# Reading an antibody interface, substitution by substitution

The target, an OmpR/PhoB-type domain-containing protein from unclassified Candidatus Peregrinibacteria: MIATHQATPKEFLIKNVRAASPPASRVEANTFTVECGHLKIDMLTRRFFVGSNFIFLRNKEFSLITYFVKNIGRVVSRTQILEEVWDRNIFCPTNTVDVHVSSLRRKIKKHLKHDLIKTVHCVGYIFEI

The starting antibody Fv: VH: EVQLQESGPSLVKPSQTLSLTCSVTGDSVTSGTSNWIRKFPGNKLEYMGYISYRGRIYYNPSLESRISITRDTSKNQYYLQLNSVTTEDTATYFCARDTRKGAFVYWGQGTTLTVSS VL: QAVVTQESALTTSPGETVTLTCRSSTGAIGGLIIANWVQEKPDHLFTGLIGGNSKRIPGVPARFSGSLIGDKAALTITGAQTEDEAIYFCALLDDDLYVFGGGTKLTVL

In silico complex, binder last:
Amino acid sequence: MIATHQATPKEFLIKNVRAASPPASRVEANTFTVECGHLKIDMLTRRFFVGSNFIFLRNKEFSLITYFVKNIGRVVSRTQILEEVWDRNIFCPTNTVDVHVSSLRRKIKKHLKHDLIKTVHCVGYIFEI
Amino acid sequence: EVQLQESGPSLVKPSQTLSLTCSVTGDSVTSGTSNWIRKFPGNKLEYMGYISYRGRIYYNPSLESRISITRDTSKNQYYLQLNSVTTEDTATYFCARDTRKGAFVYWGQGTTLTVSS
Amino acid sequence: QAVVTQESALTTSPGETVTLTCRSSTGAIGGLIIANWVQEKPDHLFTGLIGGNSKRIPGVPARFSGSLIGDKAALTITGAQTEDEAIYFCALLDDDLYVFGGGTKLTVL
Repeated sequence: MIATHQATPKEFLIKNVRAASPPASRVEANTFTVECGHLKIDMLTRRFFVGSNFIFLRNKEFSLITYFVKNIGRVVSRTQILEEVWDRNIFCPTNTVDVHVSSLRRKIKKHLKHDLIKTVHCVGYIFEI
Repeated sequence: EVQLQESGPSLVKPSQTLSLTCSVTGDSVTSGTSNWIRKFPGNKLEYMGYISYRGRIYYNPSLESRISITRDTSKNQYYLQLNSVTTEDTATYFCARDTRKGAFVYWGQGTTLTVSS
Repeated sequence: QAVVTQESALTTSPGETVTLTCRSSTGAIGGLIIANWVQEKPDHLFTGLIGGNSKRIPGVPARFSGSLIGDKAALTITGAQTEDEAIYFCALLDDDLYVFGGGTKLTVL
């Protein structure tokens, strides 16, 4: 039996996310790898993949894609994103959300021709495969 | 009126653990993010880390192997622990709190810690 | 880690307008990198002035304003007063890490 570390911290808000890929078959392990279409998110190592390609993300970009996958198919407002991803209870300009989304989009587009994060005019963003 | 007060030892020996307390009055530790900052001789400031209003923690990577930030909501306090100190940890330590209106709005008076044999 | 650069010292006179600047070695301030400004008066008296690049913290005098100029953050004091003599630090937020500049000592003669 391999001892696992205690990686069930509150900063991982993905416990209830249903994976689009085959679920983990390990009985004793909490699932910390999320697969969604061509995307793979390893919550323990904070690594992000598009297909087989490792993509280096800034901390906020990693938190953003995690949040988008958790909310797949639902529109999330810029205010919701700021509250859930920035997690500081302080004023931040909402354009910082847009700049980070643009950076994240650009990194994903290097490996997929489809835009997975779509702007919903005057509302926010929606993540769709 | 929000007030912050640091407390703890003024002298610690090398290799020991520094433990500091920030006592908060006039506001709840759960209503905003709680920070630790230190000022070295020579007027350089270093951000050490935070515990967020929701209880999430961030540490400066330069300190991550040695630092712990915790809180006690029933006492309305938050804490800094820094392990394995050296003379380079000699500094004035500040607690500071954010509000929804900005970062570092309220500061304590600071407590000077000397690390010396 | 980022190097955050500020003027080491500036001198102004009462009633004058003075602008302090802050630059990050890692990129432009404004979107990915967010500027905050704090004031230190003698005996470690720190107060926050500006957050979110330009948002004045309530209770801070209106003569203090934050802005972005090119890739830099700027703190402008319009109509400086003698009590504004202090050290001013920018604190740049990048991916949860604040990095402080070296501080600008403002002298008001």

HC and LC mark the binder's heavy and light chains, each numbered sequentially. Initially, the HC loops meet a target loop spanning Asp87 to Phe91, while the LC reaches target Arg58 to Lys60 and the helix bearing Thr96, Val99 and His100.

All structures and binding changes here come from a computational model, not from measurement. Each design modifies the reference, the best binder so far.

## Design 1

Problem: LC Leu32 rests against target Arg58, Val99 and His100; LC Leu97 has no consistent contact. Do LC p.Leu32Ile and p.Leu97Pro help or harm binding?

Solution: Neither, really, in the prediction, so the reference stands. Ile32 loses Arg58 but keeps Val99 and His100, which may be enough. Pro97 stays uninvolved.

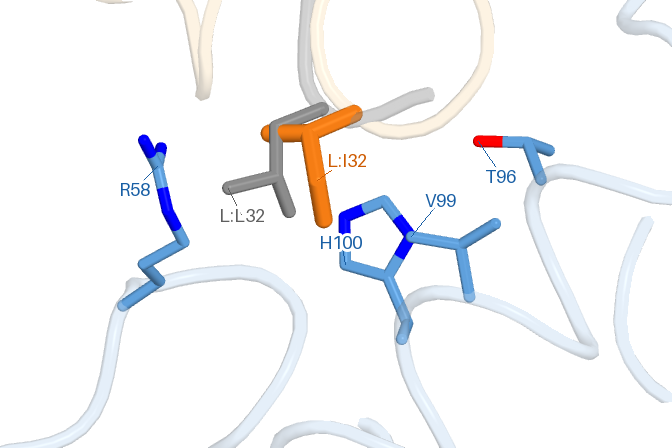
LC p.Leu32Ile near target Arg58, Val99 and His100, with the old binder overlaid on the new pose (old side chain gray, new orange, target blue). Only one of the repeated predictions is pictured each time, with dashes for its possible hydrogen bonds; the text follows the consensus of the predictions, so the two can differ.

## Design 2

Problem: LC Gly30 grazes target Asn95, and the LC Gly31 backbone hydrogen-bonds to target Thr96. What should we expect from LC p.Gly30Tyr with p.Gly31Phe?

Solution: Binding is expected to diminish. The binder moves, the Thr96 bond disappears, Tyr30 finds no partner and Phe31 only brushes Val99. Two rings probably overfill this close approach.

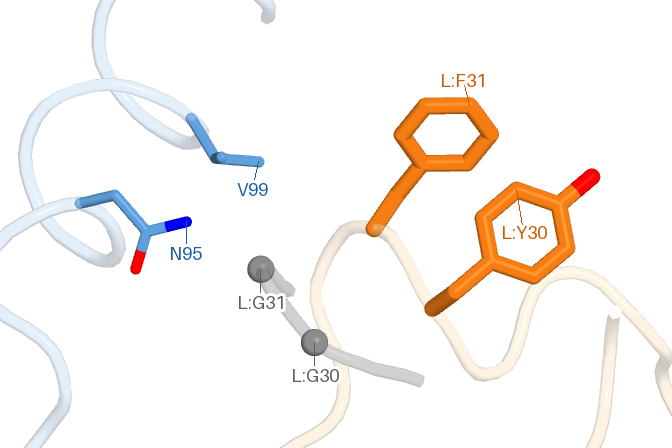
LC p.Gly30Tyr and p.Gly31Phe with target Asn95 and Val99.

## Design 3

Problem: Does LC p.Gly31Asp alone, at the residue bonded to target Thr96, compromise recognition?

Solution: Yes, predicted recognition suffers. The binder repositions, and Asp31 meets Val99 without the Thr96 bond. HC Arg56 gains a salt bridge to target Glu84, apparently too little to compensate.

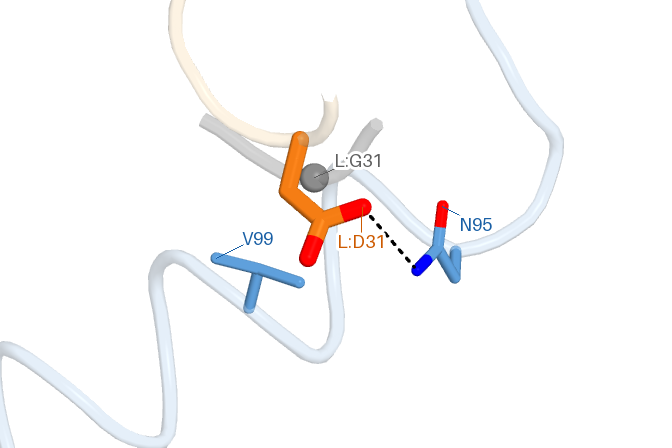
LC p.Gly31Asp with target Asn95 and Val99.

## Design 4

Problem: LC p.Gly31Leu puts a hydrophobic side chain on that same Thr96 partner. Does it help or harm?

Solution: It harms predicted binding. Leu31 reaches target Pro93, Asn95 and Val99, but the binder shifts, losing the Thr96 bond and one between HC Ser31 and target Asn89. Backbone placement seems to outweigh added packing.

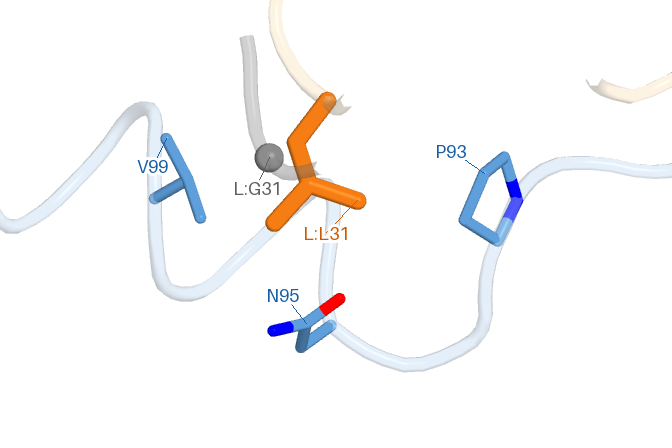
LC p.Gly31Leu with target Pro93, Asn95 and Val99.

## Design 5

Problem: HC Ala103, in CDR-H3, lightly touches target Ile90. What is the expected effect of HC p.Ala103Pro?

Solution: It is expected to enhance binding, and this design becomes the reference. Pro103 settles against target Phe91 in an adjusted pose, although two HC contacts with target Asn89 go. Proline stacks well on aromatic rings and may also stiffen the loop.

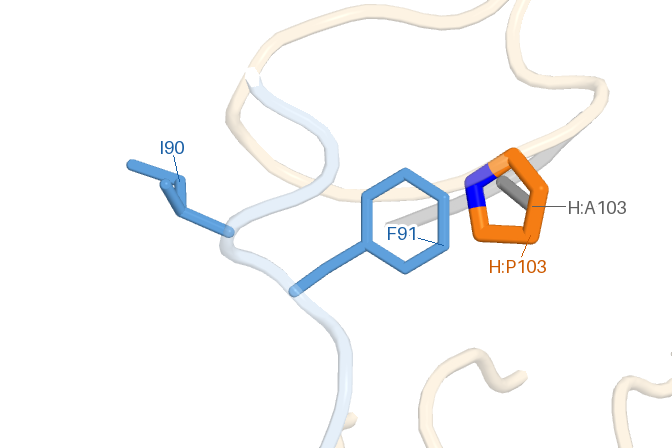
HC p.Ala103Pro with target Ile90 and Phe91.

## Design 6

Problem: LC Leu32 contacts target Arg58, Val99 and His100, while LC Ile57 has no lasting partner. Do LC p.Leu32Met and p.Ile57Val compromise recognition?

Solution: No, predicted recognition improves, and both enter the reference. Met32 keeps all three neighbors and Val57 gains none, but the binder resettles and LC Gly52 forms a backbone hydrogen bond with target Phe91. Flexible methionine may fit better, though neither substitution can be credited alone.

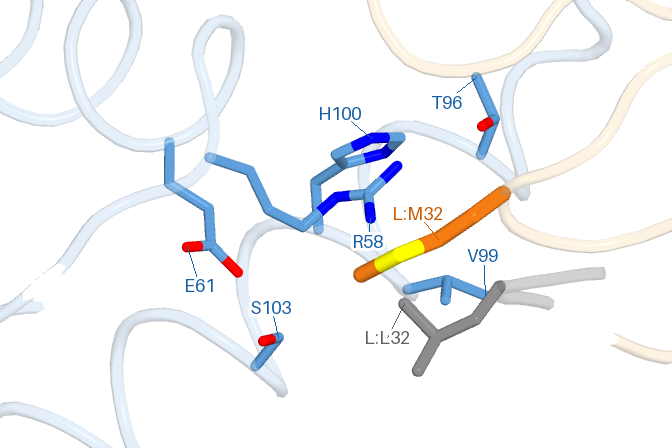
LC p.Leu32Met with target Arg58, Val99, His100 and their neighbors.

## Design 7

Problem: LC Gly31 bonds to target Thr96, and framework LC Gly51 skims target Phe91. Do LC p.Gly31Ala and p.Gly51Ser help or harm?

Solution: Together they harm modelled binding. Ser51 still skims Phe91, and Ala31 keeps the Thr96 bond while adding contact with Asn95 and Val99. However, LC Gly30 loses a backbone hydrogen bond it makes to target Asn95 in the reference. Even a methyl group may disturb this loop.

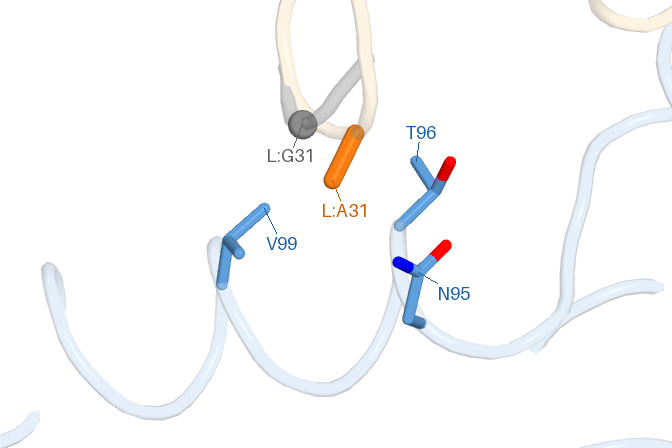
LC p.Gly31Ala with target Asn95, Thr96 and Val99.

## Design 8

Problem: HC Gly102 brushes target Phe91, and LC Gly30 bonds to target Asn95. What should we expect from HC p.Gly102Glu with LC p.Gly30Ala?

Solution: Weaker predicted binding. Glu102 gains nothing, Ala30 loses Asn95, and the displaced binder gives up its LC backbone bonds to target Thr96 and Phe91. Those losses plausibly outweigh a new salt bridge from HC Arg100 to target Glu83.

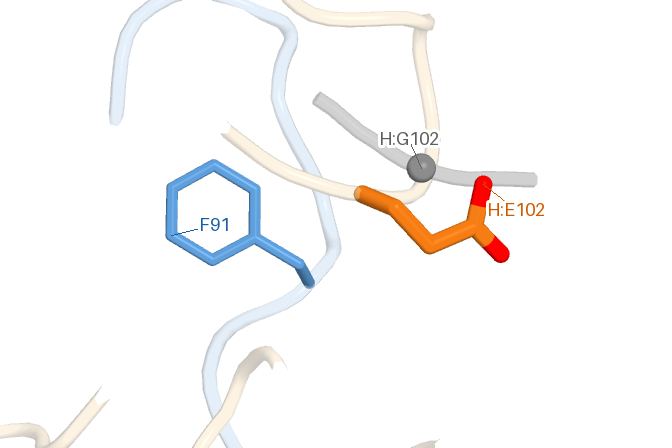
HC p.Gly102Glu with target Phe91.

## Design 9

Problem: HC Arg56 hydrogen-bonds to the backbone of target Glu84. Does HC p.Arg56Gln compromise recognition?

Solution: No, predicted recognition is essentially unaffected, and the reference keeps arginine. Gln56 makes only glancing contact with target Asp87, suggesting that the lost bond contributes little.

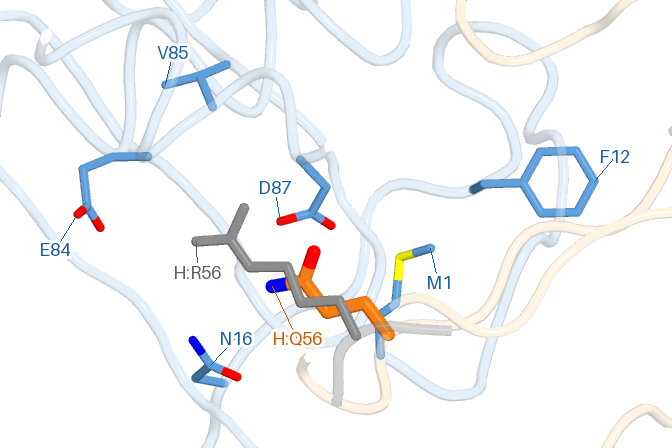
HC p.Arg56Gln with target residues including Glu84, Val85 and Asp87.

## Design 10

Problem: LC Gly31 bonds to target Thr96; LC Asp96 hydrogen-bonds to target Asn59 and pairs with Lys60. Do LC p.Gly31Pro and p.Asp96Glu help or harm?

Solution: They are predicted to harm binding. In a shifted pose, Glu96 keeps Lys60 but loses Asn59. Pro31 retains the Thr96 bond and meets Asn95 and Val99, yet LC Gly30 loses its Asn95 bond. As with alanine, loop distortion is a possible cause.

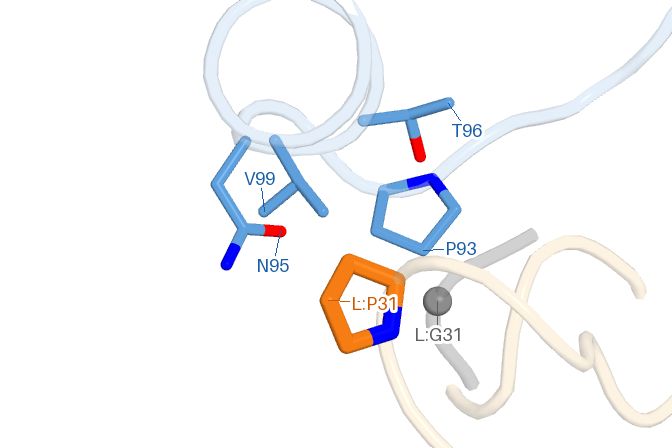
LC p.Gly31Pro with target Pro93, Asn95, Thr96 and Val99.

## Design 11

Problem: HC Ser52 hydrogen-bonds to target Asp87. LC Asp95 lies against target Arg58 and bonds to the backbone of Asn59 and Lys60. What is expected of HC p.Ser52Tyr with LC p.Asp95Trp?

Solution: Binding is expected to diminish greatly. Tyr52 touches Asp87 without the bond. Trp95 spreads across Arg58, Lys60, Glu61, His100 and Ser103, but the backbone bonds vanish, as does the salt bridge from LC Asp94 to Arg58. Bulk seems a poor replacement for these polar contacts, though the blame cannot be divided.

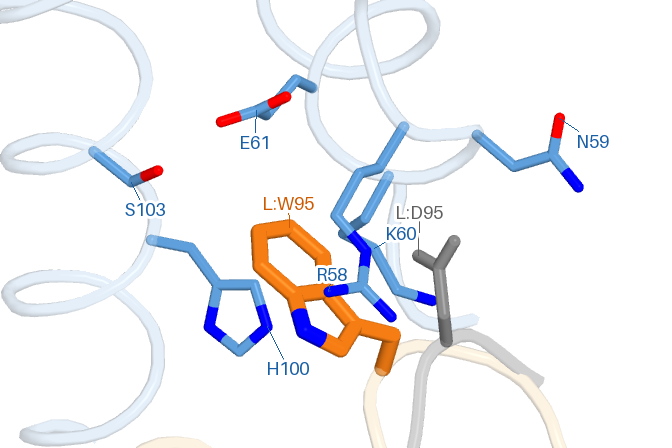
LC p.Asp95Trp with target Arg58 to Glu61, His100 and Ser103.

## Design 12

Problem: Does LC p.Gly31Thr, placing a small polar side chain on the partner of target Thr96, compromise recognition?

Solution: Yes, according to the model. Thr31 touches Val99, but the backbone bonds to both Thr96 and Asn95 go. The loop probably needs glycine's small size or flexibility.

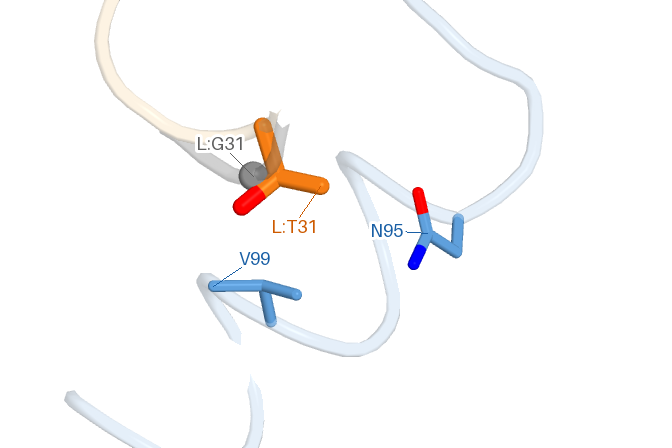
LC p.Gly31Thr with target Asn95 and Val99.

## Design 13

Problem: HC Gly32 has no regular target contact, and HC Ser52 bonds to target Asp87. Do HC p.Gly32Asp and p.Ser52Asp help or harm?

Solution: They help predicted binding, and both join the reference. Asp32 remains without a partner, while Asp52 forms a salt bridge with target Arg88. As the binder resettles, HC Tyr53 bonds to Asp87 and LC Lys55 replaces LC Gly52 in bonding to Phe91, though salt bridges to Glu84 and Lys60 are lost. The new charge pair is a likely contributor, but is not tested alone.

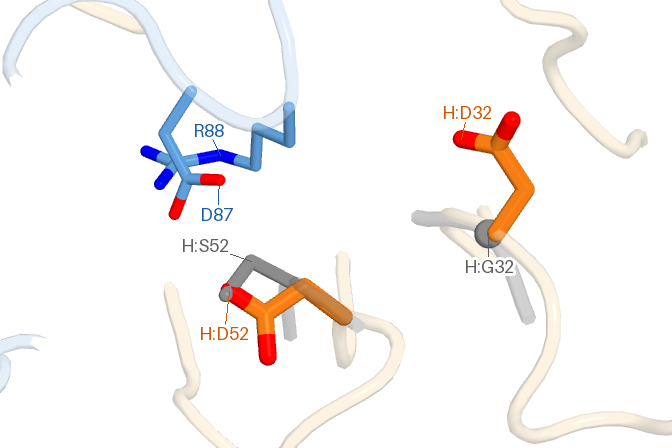
HC p.Ser52Asp and p.Gly32Asp with target Asp87 and Arg88.

## Design 14

Problem: LC Gly52 lies just within reach of target Phe91, Cys92 and Pro93. What is the expected effect of LC p.Gly52Tyr?

Solution: A large drop in predicted binding. Tyr52 bonds to Asn89 and presses against Cys92 and Pro93, but the binder moves, costing HC contacts with target Asp87, Arg88 and Ile90. The ring probably pushes the binder out of position.

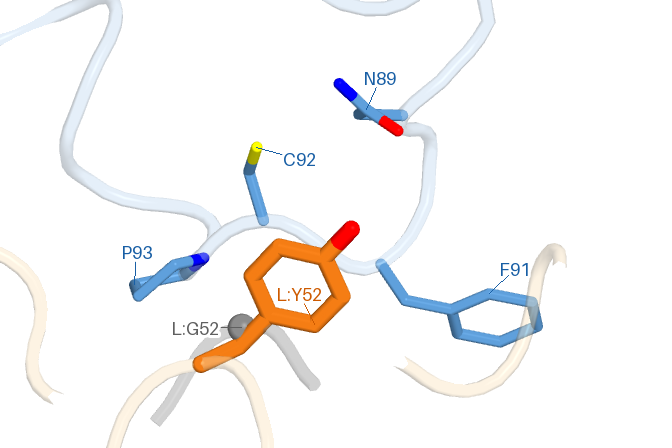
LC p.Gly52Tyr with target Asn89, Phe91, Cys92 and Pro93.

## What the target wants

The best binder is design 13, carrying HC p.Gly32Asp, p.Ser52Asp and p.Ala103Pro with LC p.Leu32Met and p.Ile57Val. Its interface is confidently modelled, and it is predicted to bind far better than the start.

Its sequence: VH: EVQLQESGPSLVKPSQTLSLTCSVTGDSVTSDTSNWIRKFPGNKLEYMGYIDYRGRIYYNPSLESRISITRDTSKNQYYLQLNSVTTEDTATYFCARDTRKGPFVYWGQGTTLTVSS VL: QAVVTQESALTTSPGETVTLTCRSSTGAIGGMIIANWVQEKPDHLFTGLIGGNSKRVPGVPARFSGSLIGDKAALTITGAQTEDEAIYFCALLDDDLYVFGGGTKLTVL

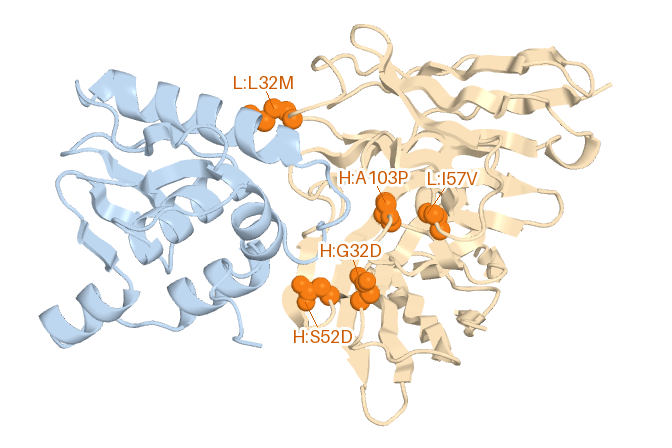
The final complex, with the target pale blue, the binder pale orange and substituted side chains as orange spheres.

The predictions favor acidic side chains facing the target's arginines: HC Asp52 and LC Asp96 at Arg88, and LC Asp94 at Arg58, with LC Asp95 bonding to the adjacent backbone. HC Tyr50 and Tyr53 add packing and hydrogen bonds around target Asp87 and Arg88. Target Phe91 suits proline at HC 103, while Val99 and His100 accept a medium-sized hydrophobic residue at LC 32, methionine in the best design.

They also favor keeping glycine at LC 30, 31 and 52, where the binder approaches the target closely. Every design replacing one fares worse in the model, even when it adds contacts. Avoid side chains there, and be wary of trading the polar residues at HC 52 and LC 95 for large rings.